# A nanobody against an acyl-CoA thioesterase

The target is an acyl-CoA thioesterase from Alphaproteobacteria.

Target sequence: MLTNTRVIRVQWGDCDPAGIVFYPRYFEWFDACSILLFEKATGMTKIRMLEKYHGAGLALLEARATFKVASQYGDDIEIETRVSEFRRSSFFMHHRVMKGDVLALEGFETRVWTTRDANDNNRMRSAPIPPEVRAGFDRA

Starting nanobody, numbered sequentially like the target: EVQLVESGGGLVQAGGSLGLSCSASGLTESIEYMGWYRQAPGKQREFVARISDDLRTRYADTVKGRFTISRDNAKNTVYLQMNSLKPEDTAVYYCSSILESDLSYWGQGTLVTVSS

Backbone model:
């Protein structure tokens, strides 16, 4: 299954007054990582996907994280992102945040493929994941 | 298409040295990080070393002082000099790259076997 790994050097502005990463930063990073994984799978930018698939989004239904080890200014962390399971329209993202050999945090997202309603341009609907998008994840 | 090709793996006696290299091709943008990971049979892939485009390095604790990572930005090539090798260093060594776009790529791996 396709993965992507992103390295983030924790910056001063990513930290709270206690000197550790302010937890919403992880969710911001997970959102970007999920988009990157789909860009890798399709070979196109997010903007191009929106055009091709009629406003298709990776709508978020649920996000959670298990916090194990705090990260600080100057740390390098790796975020490995994959789709752990595909359903017809929904899919599950798994993010592993590594600090060296230590699993510092695991992120989990439930997302659904959405597209613009044919009868109401202001409404988004769930839709089956296009076969060609799904096939992009079968590469090693 | 981005491709990473490792070379330099082989059989070496404990206490010996071995140099690995990895060349990147098919690039449409600069590489921000290059690195090495390894996977022993029955174990999860583990981090070995990473080097940024401005040559900052990071090492796993298990290899500090024995391994040296370097890169040649003009050749898009990363090197791993492994000294004082131990049987527990036996693994398939994978090259990695992370582009400025944050997309990551892996090599096919090269086997290093350290005999006692």
């Amino acid at each position: 299954m396709l993965t992507n790994t992103r390295v983030i050097r924790v910056q001063w502005g990513d930290c709270d007054p206690a000197g550790i990463v302010f937890y919403p930063r992880y969710f911001e990073w997970f959102d970007a990582c999920s988009i990157l994984l789909f860009e890798k799978a399709t070979g196109m930018t997010k903007i191009r996907m929106l055009e091709k698939y009629h406003g298709a989004g990776l709508a978020l239904l649920e996000a959670r994280a298990t916090f194990k080890v705090a990260s600080q200014y100057g740390d390098d962390i790796e975020i490995e992102t994959r789709v752990s399971e595909f359903r017809r329209s929904s899919f599950f993202m798994h993010h592993r945040v590594m600090k060296g050999d230590v699993l510092a945090l695991e992120g989990f997202e439930t997302r659904v493929w959405t597209t613009r309603d044919a009868n109401d341009n202001n409404r988004m609907r769930s839709a089956p994941i296009p076969p060609e998008v799904r096939a992009g994840f079968d590469r090693a | 298409e981005v491709q990473l090709v490792e070379s330099g793996g082989g059989l070496v006696q404990a206490g010996g040295s071995l140099g690995l290299s990895c060349s990147a091709s098919g690039l449409t943008e600069s590489i921000e990080y290059m690195g090495w990971y390894r996977q022993a049979p029955g174990k999860q892939r583990e981090f070995v070393a990473r080097i940024s485009d401005d040559l900052r390095t990071r090492y796993a604790d298990t290899v500090k002082g024995r391994f040296t990572i370097s890169r040649d930005n003009a050749k898009n090539t990363v090197y791993l000099q492994m000294n004082s090798l131990k049987p527990e260093d036996t693994a398939v060594y994978y090259c990695s790259s992370i582009l400025e776009s944050d997309l990551s790529y892996w090599g096919q791996g090269t086997l290093v076997t350290v005999s006692s």

All structures and binding effects here are computed predictions, and experiments might show something different.

## CDR1 and the CDR3 loop

With Y33W, the predicted interface is less stable than in the starting design, our baseline. In CDR1, the binder's Y33 rests against the target's V7. Tryptophan keeps that contact and reaches the target's D76, but the binder's R58 stops packing against D76. The larger ring may be competing with the arginine for space.

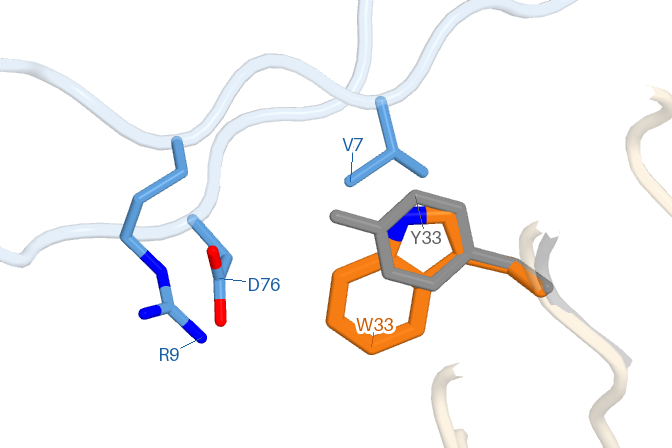
Y33W near the target's V7, R9 and D76, with the old side chain in gray, the new one in orange and target residues in blue. Each close-up shows one of several predicted models, with close polar atoms joined by dashes; the text goes by what most predictions agree on, which may be fewer bonds.

The I98L/L103G mutant is predicted to bind far less tightly than the baseline. In CDR3, I98 lies against the target's V7 and L103 against its K40, but the mutant has no reliable docked position. Leucine changes the shape of one hydrophobic contact, while glycine removes the other and adds flexibility. Either could be responsible.

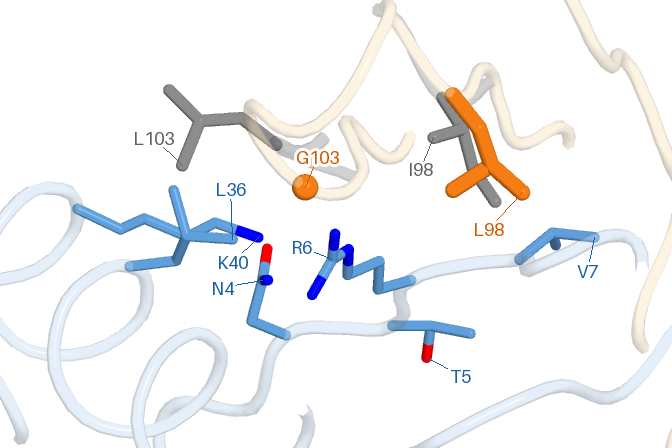
I98L/L103G beside the target's N4, T5, R6, V7, L36 and K40.

D102N/S104N would seem to raise the predicted affinity, and both swaps enter the baseline. N102 keeps the backbone hydrogen bond to the target's N4 and still lies against its R6, though the aspartate's salt bridge to R6 is gone. Contact with the target's L36 passes to the binder's L103. Like serine, N104 bonds through its backbone to the target's N4 and K40 and through its side chain to the backbone of T5, but it loses serine's additional bond to N4. These contacts do not explain the gain, and neither swap can claim it alone.

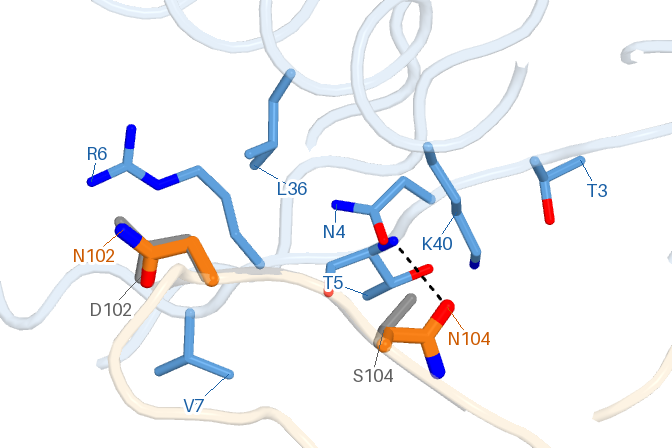
D102N/S104N with the target's T3 to V7, L36 and K40.

## CDR2, CDR3 and the target's charged residues

Modelled binding is severely impaired by R50D/S101D. The binder's R50, in CDR2, leans on the target's V7 and forms salt bridges with its D76 and E78, whereas S101 only grazes the target's L36. No convincing complex emerges for the mutant. Placing a negative charge next to the target's acids is the likelier problem, although the swaps are not separated.

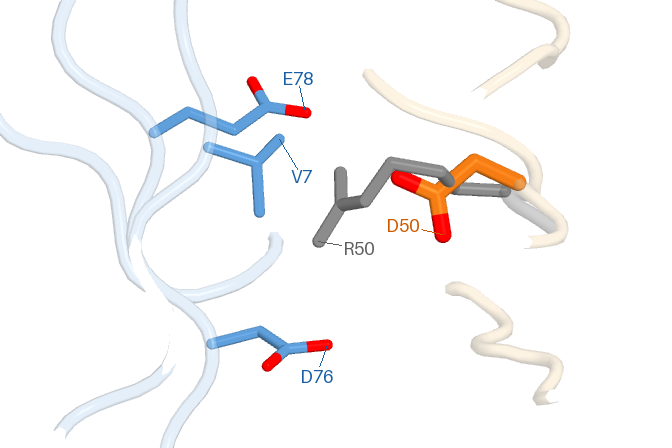
R50D, laid onto the earlier design's pose, facing the target's V7, D76 and E78.

What N102Y does to predicted binding is reduce it sharply. Tyrosine preserves the backbone bond to the target's N4 and the contact with R6, and even reaches L36. Elsewhere, the binder's R50 loses its salt bridge to the target's D76. The ring may be too bulky for a site that accepts aspartate and asparagine, but the contacts hardly account for so large a drop.

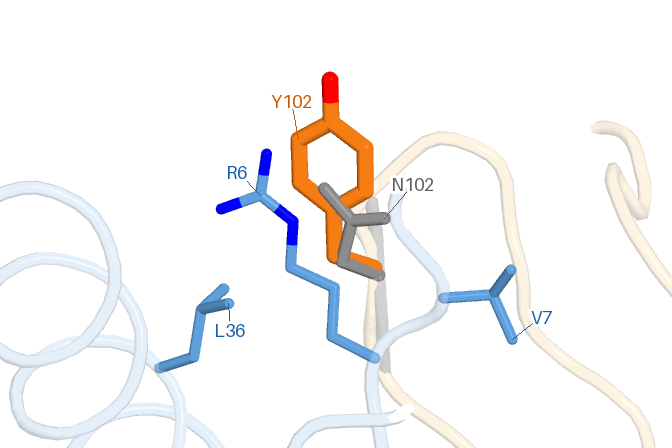
N102Y next to the target's R6, V7 and L36.

After R58N/N104S, the modelled interface is about as stable as before, so the baseline stays. In CDR2, R58 forms a salt bridge with the target's D76 and a hydrogen bond to the backbone of G74, but it also sits near the target's positive R9. Asparagine sheds attraction and repulsion alike, only brushing D76, and the binder's R50 also lets go of D76. Serine at 104 recovers its extra bond to the target's N4. The gains and losses may cancel.

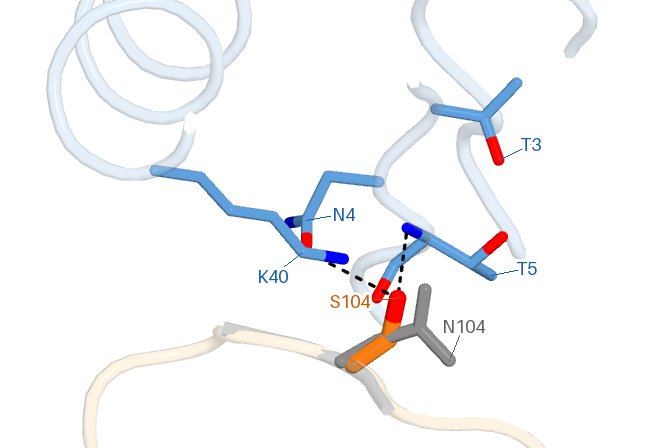
N104S among the target's T3, N4, T5 and K40.

The R50L/I98D mutant is expected to bind much more weakly, and it finds no dependable pose. Leucine at 50 cannot pair with the target's D76 and E78. Aspartate at 98 puts a charge where isoleucine lay against the target's R6 and hydrophobic V7. Both swaps look mismatched to their surroundings.

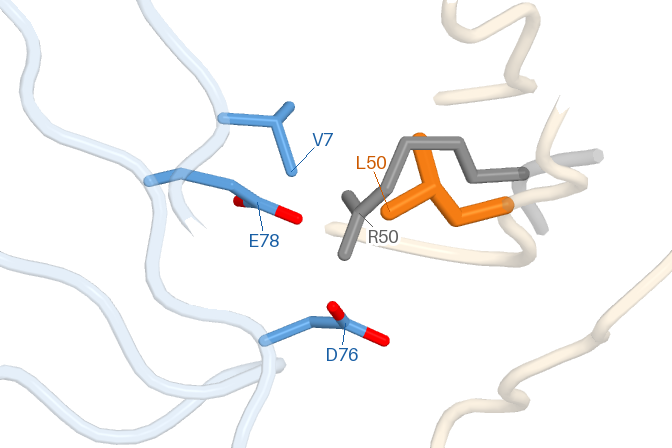
R50L by the target's V7, D76 and E78.

R58S/N104S appears to leave the computed affinity where it was, and is not carried forward. Serine at 58 makes only glancing contact with the target's D76, the binder's R50 again loses its bridge to D76, and S104 again bonds to the target's N4. Two different small polar residues give the same result, suggesting that the binder can do without R58.

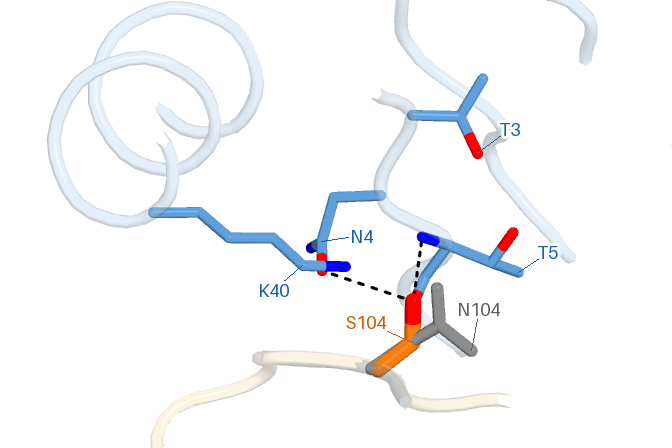
N104S alongside the target's T3, N4, T5 and K40.

## Positions 58, 98, 103 and 104

Predicted binding is badly impaired in R58K/I98V/N104I, which cannot be placed on the target with confidence. Lysine retains the charge at 58, and valine shortens the side chain that meets the target's R6 and V7. Isoleucine at 104 has no polar group to offer the backbone of the target's T5. That is a reasonable suspect, but three simultaneous swaps leave the cause open.

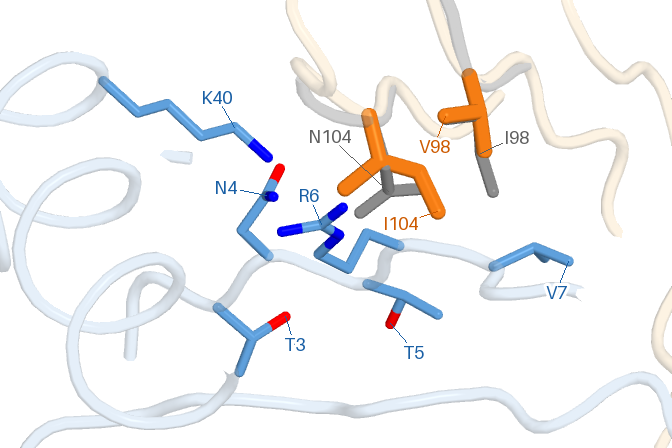
I98V and N104I, laid onto the earlier design's pose, with the target's T3 to V7 and K40.

The effect of L103E is a steep fall in predicted binding. The binder's L103 nestles against the target's L36 and K40, while the glutamate version has no trustworthy pose. An acid beside a lysine might look attractive, but lysine also has a long hydrocarbon stem. Together with L36, that stem probably makes a greasy patch that suits leucine better.

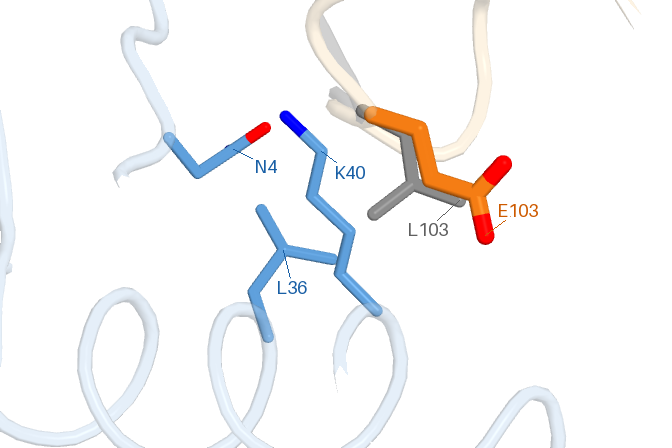
L103E, laid onto the earlier design's pose, near the target's N4, L36 and K40.

## CDR1, CDR2 and the target's R9 and D76

With E32S/D53S/R58N, the interface is predicted to be more stable, and all three swaps join the baseline. Binder positions 32 and 53 make no lasting contact with the target before or after. N58 gives up the arginine's hold on the target's G74 and D76, along with its closeness to R9. The binder's R56 takes over the salt bridge to D76, while R50 loses its own. Removing two acids may help near an acidic patch, but the contacts do not show which swap matters.

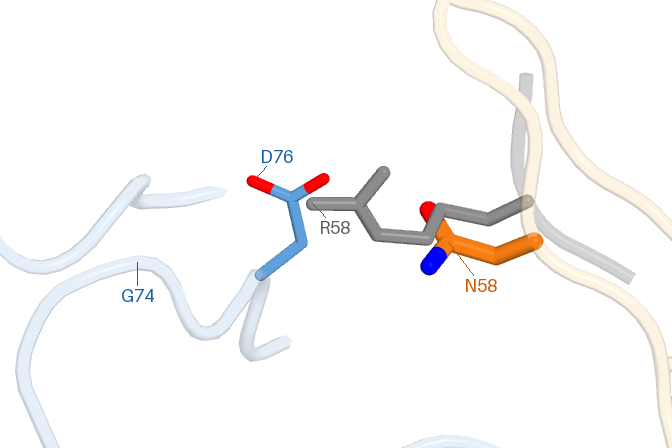
R58N beside the target's G74 and D76.

The Y33K/R56E/L103V mutant binds far less tightly in the prediction. K33 still touches the target's V7, and V103 still touches its L36 and K40. E56 turns the repulsion from the target's R9 into a salt bridge, but surrenders the bridge to D76, which the binder's R50 regains. Meanwhile, the binder's F47 comes away from the target's G100, and I98 from the target's R6. Poorer packing may outweigh the tidier charge pairing.

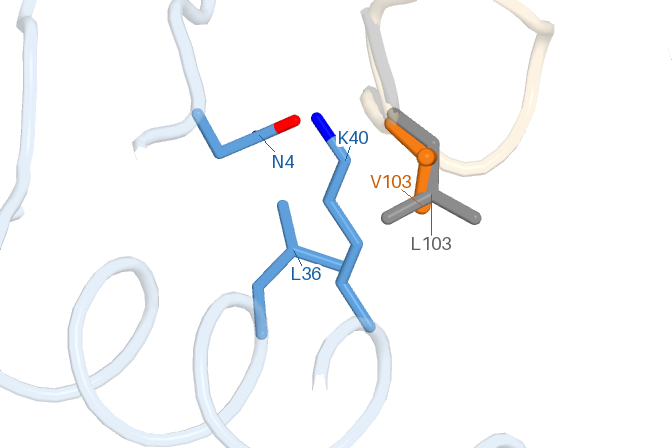
L103V against the target's N4, L36 and K40.

R50Y/R56L looks set to lower the predicted affinity greatly, and leaves no credible binding position. In the baseline, R50 pairs with the target's E78 and R56 with its D76. Tyrosine and leucine could supply packing surface, but neither replaces a positive charge, so both acids would lose their salt-bridge partners.

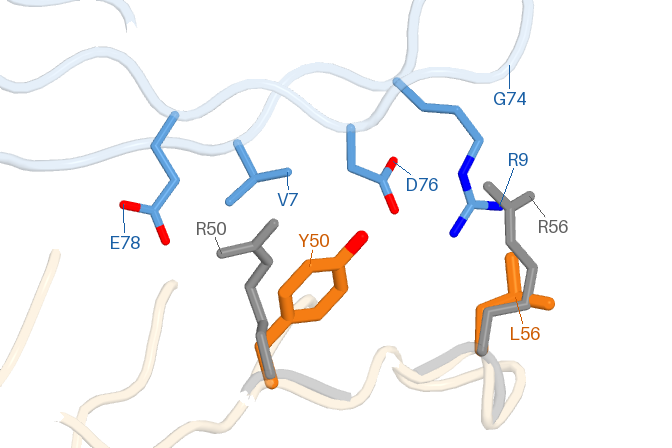
R50Y/R56L, laid onto the earlier design's pose, with the target's V7, R9, G74, D76 and E78.

## CDR3 and the target's N-terminal strand

In binding terms, N104V is predicted to be heavily impaired. The binder's N104 bonds through its backbone to the target's N4 and K40, and by now its side chain bonds to K40 as well as to the backbone of T5. With valine, no well-defined complex is found. Because this swap comes alone, it is good evidence that the site prefers a compact polar residue, such as asparagine or serine, to a branched hydrophobic one.

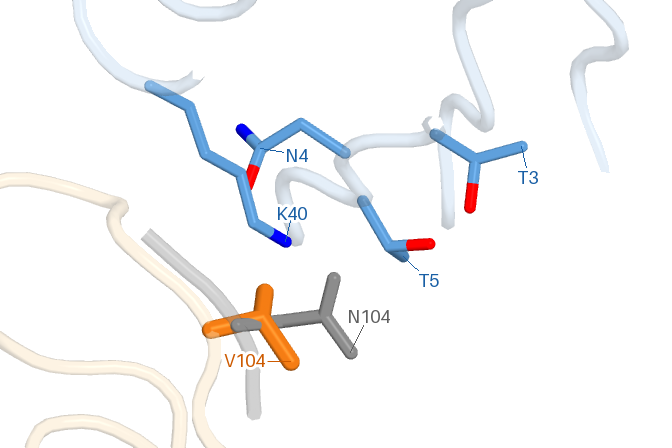
N104V surrounded by the target's T3, N4, T5 and K40.

S52Q/N104Y cuts modelled binding drastically, again without a reliable pose. Glutamine lengthens a CDR2 residue that only skims the target's R9. Tyrosine at 104 does have a hydroxyl, but it sits beyond a large ring and probably cannot reproduce asparagine's short bonds to the target's T5 and K40. This fits a preference for compact polar residues, though S52Q may contribute.

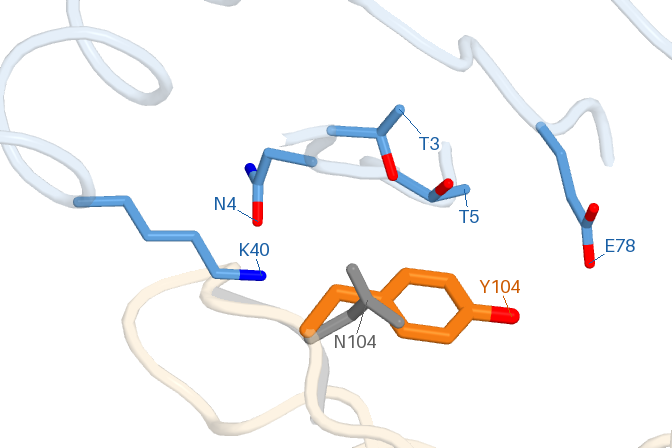
N104Y with the target's T3, N4, T5, K40 and E78.

## The side chains around the target's V7

After Y33D/L103A, the computed interface is far less stable, and the binder's placement becomes uncertain. Aspartate replaces the ring covering the target's V7 and brings negative charge toward its D76. Alanine removes most of the side chain that meets the target's L36 and K40. Lost hydrophobic contact at either site could explain the result.

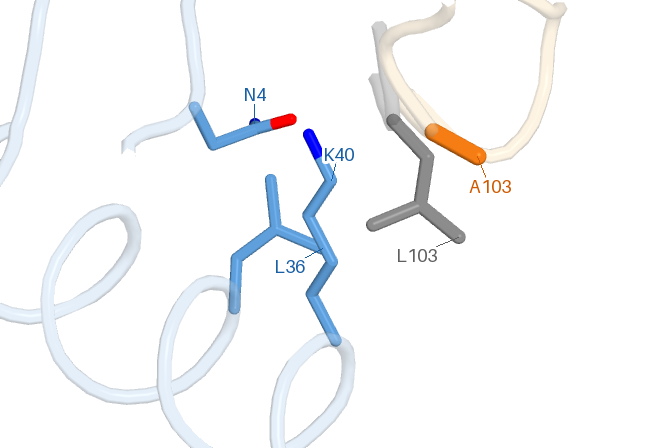
L103A, laid onto the earlier design's pose, near the target's N4, L36 and K40.

On the current baseline, Y33W is predicted to bind more tightly, and it is kept. As before, tryptophan touches both V7 and D76 on the target. This time the binder's R56 gains packing against D76 and N58 gains a hydrogen bond to it, although R50 packs less against the target's E78. The same swap hurt the starting design. Replacing R58 with a shorter residue may have made room for the ring, though other positions have changed too.

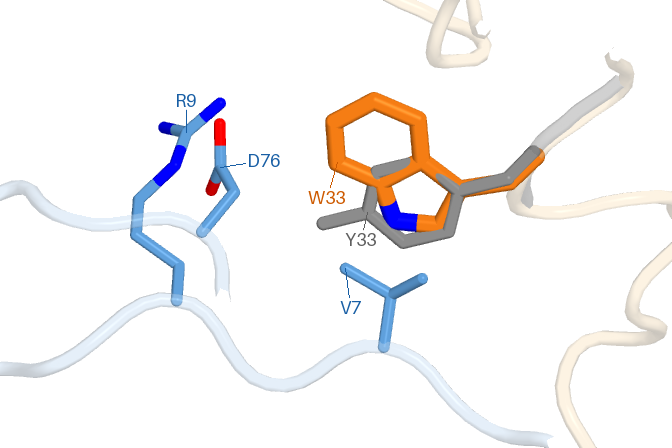
Y33W with the target's V7, R9 and D76.

R50S/N58L seems to leave the predicted affinity much lower, with no pose that can be trusted. Serine at 50 lacks the reach and charge that let arginine touch the target's V7 and pair with its E78. Leucine at 58 cannot make asparagine's hydrogen bond to the target's D76. Position 58 has tolerated change before, so losing R50 is the stronger suspect.

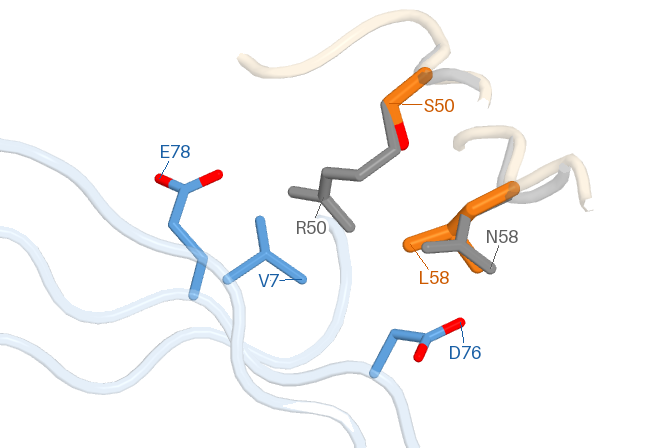
R50S/N58L, laid onto the earlier design's pose, facing the target's V7, D76 and E78.

## What this target wants from a binder

The best design carries E32S/Y33W/D53S/R58N/D102N/S104N. It is predicted to bind far better than the starting nanobody, with a confidently modelled interface.

Its sequence: EVQLVESGGGLVQAGGSLGLSCSASGLTESISWMGWYRQAPGKQREFVARISSDLRTNYADTVKGRFTISRDNAKNTVYLQMNSLKPEDTAVYYCSSILESNLNYWGQGTLVTVSS

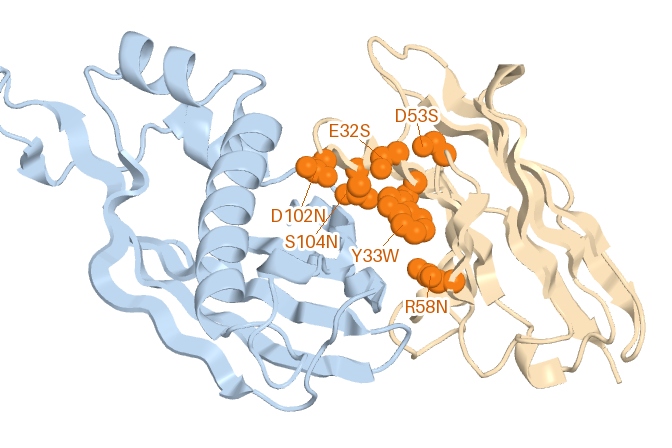
The final complex, with the target in pale blue, the binder in pale orange and side chains that differ from the start as orange spheres.

Around the target's V7, the predictions favor hydrophobic cover from the binder's I98 and an aromatic residue at 33, with tryptophan preferred in the design that carries N58. The target's D76 and E78 suit positive or hydrogen-bonding partners. The binder's R50 pairs with E78, while R56 and N58 engage D76. Every mutant lacking R50 does much worse, although each also carries a second swap.

In CDR3, the predictions favor a compact polar residue at 102, leucine at 103 against the target's L36 and K40, and asparagine or serine at 104 to bond with the target's N-terminal strand. Other contacts go untested: the binder's D54 pairs with the target's R9, framework Y37 bonds to the target's E78, and F47 rests on the target's G100.

The clearest things to avoid are a bulky ring at 102, an acid at 103 and a branched hydrophobic residue at 104, since an example of each sharply weakens predicted binding on its own. Shrinking L103 or removing R56 also looks risky, though that evidence comes only from combined swaps.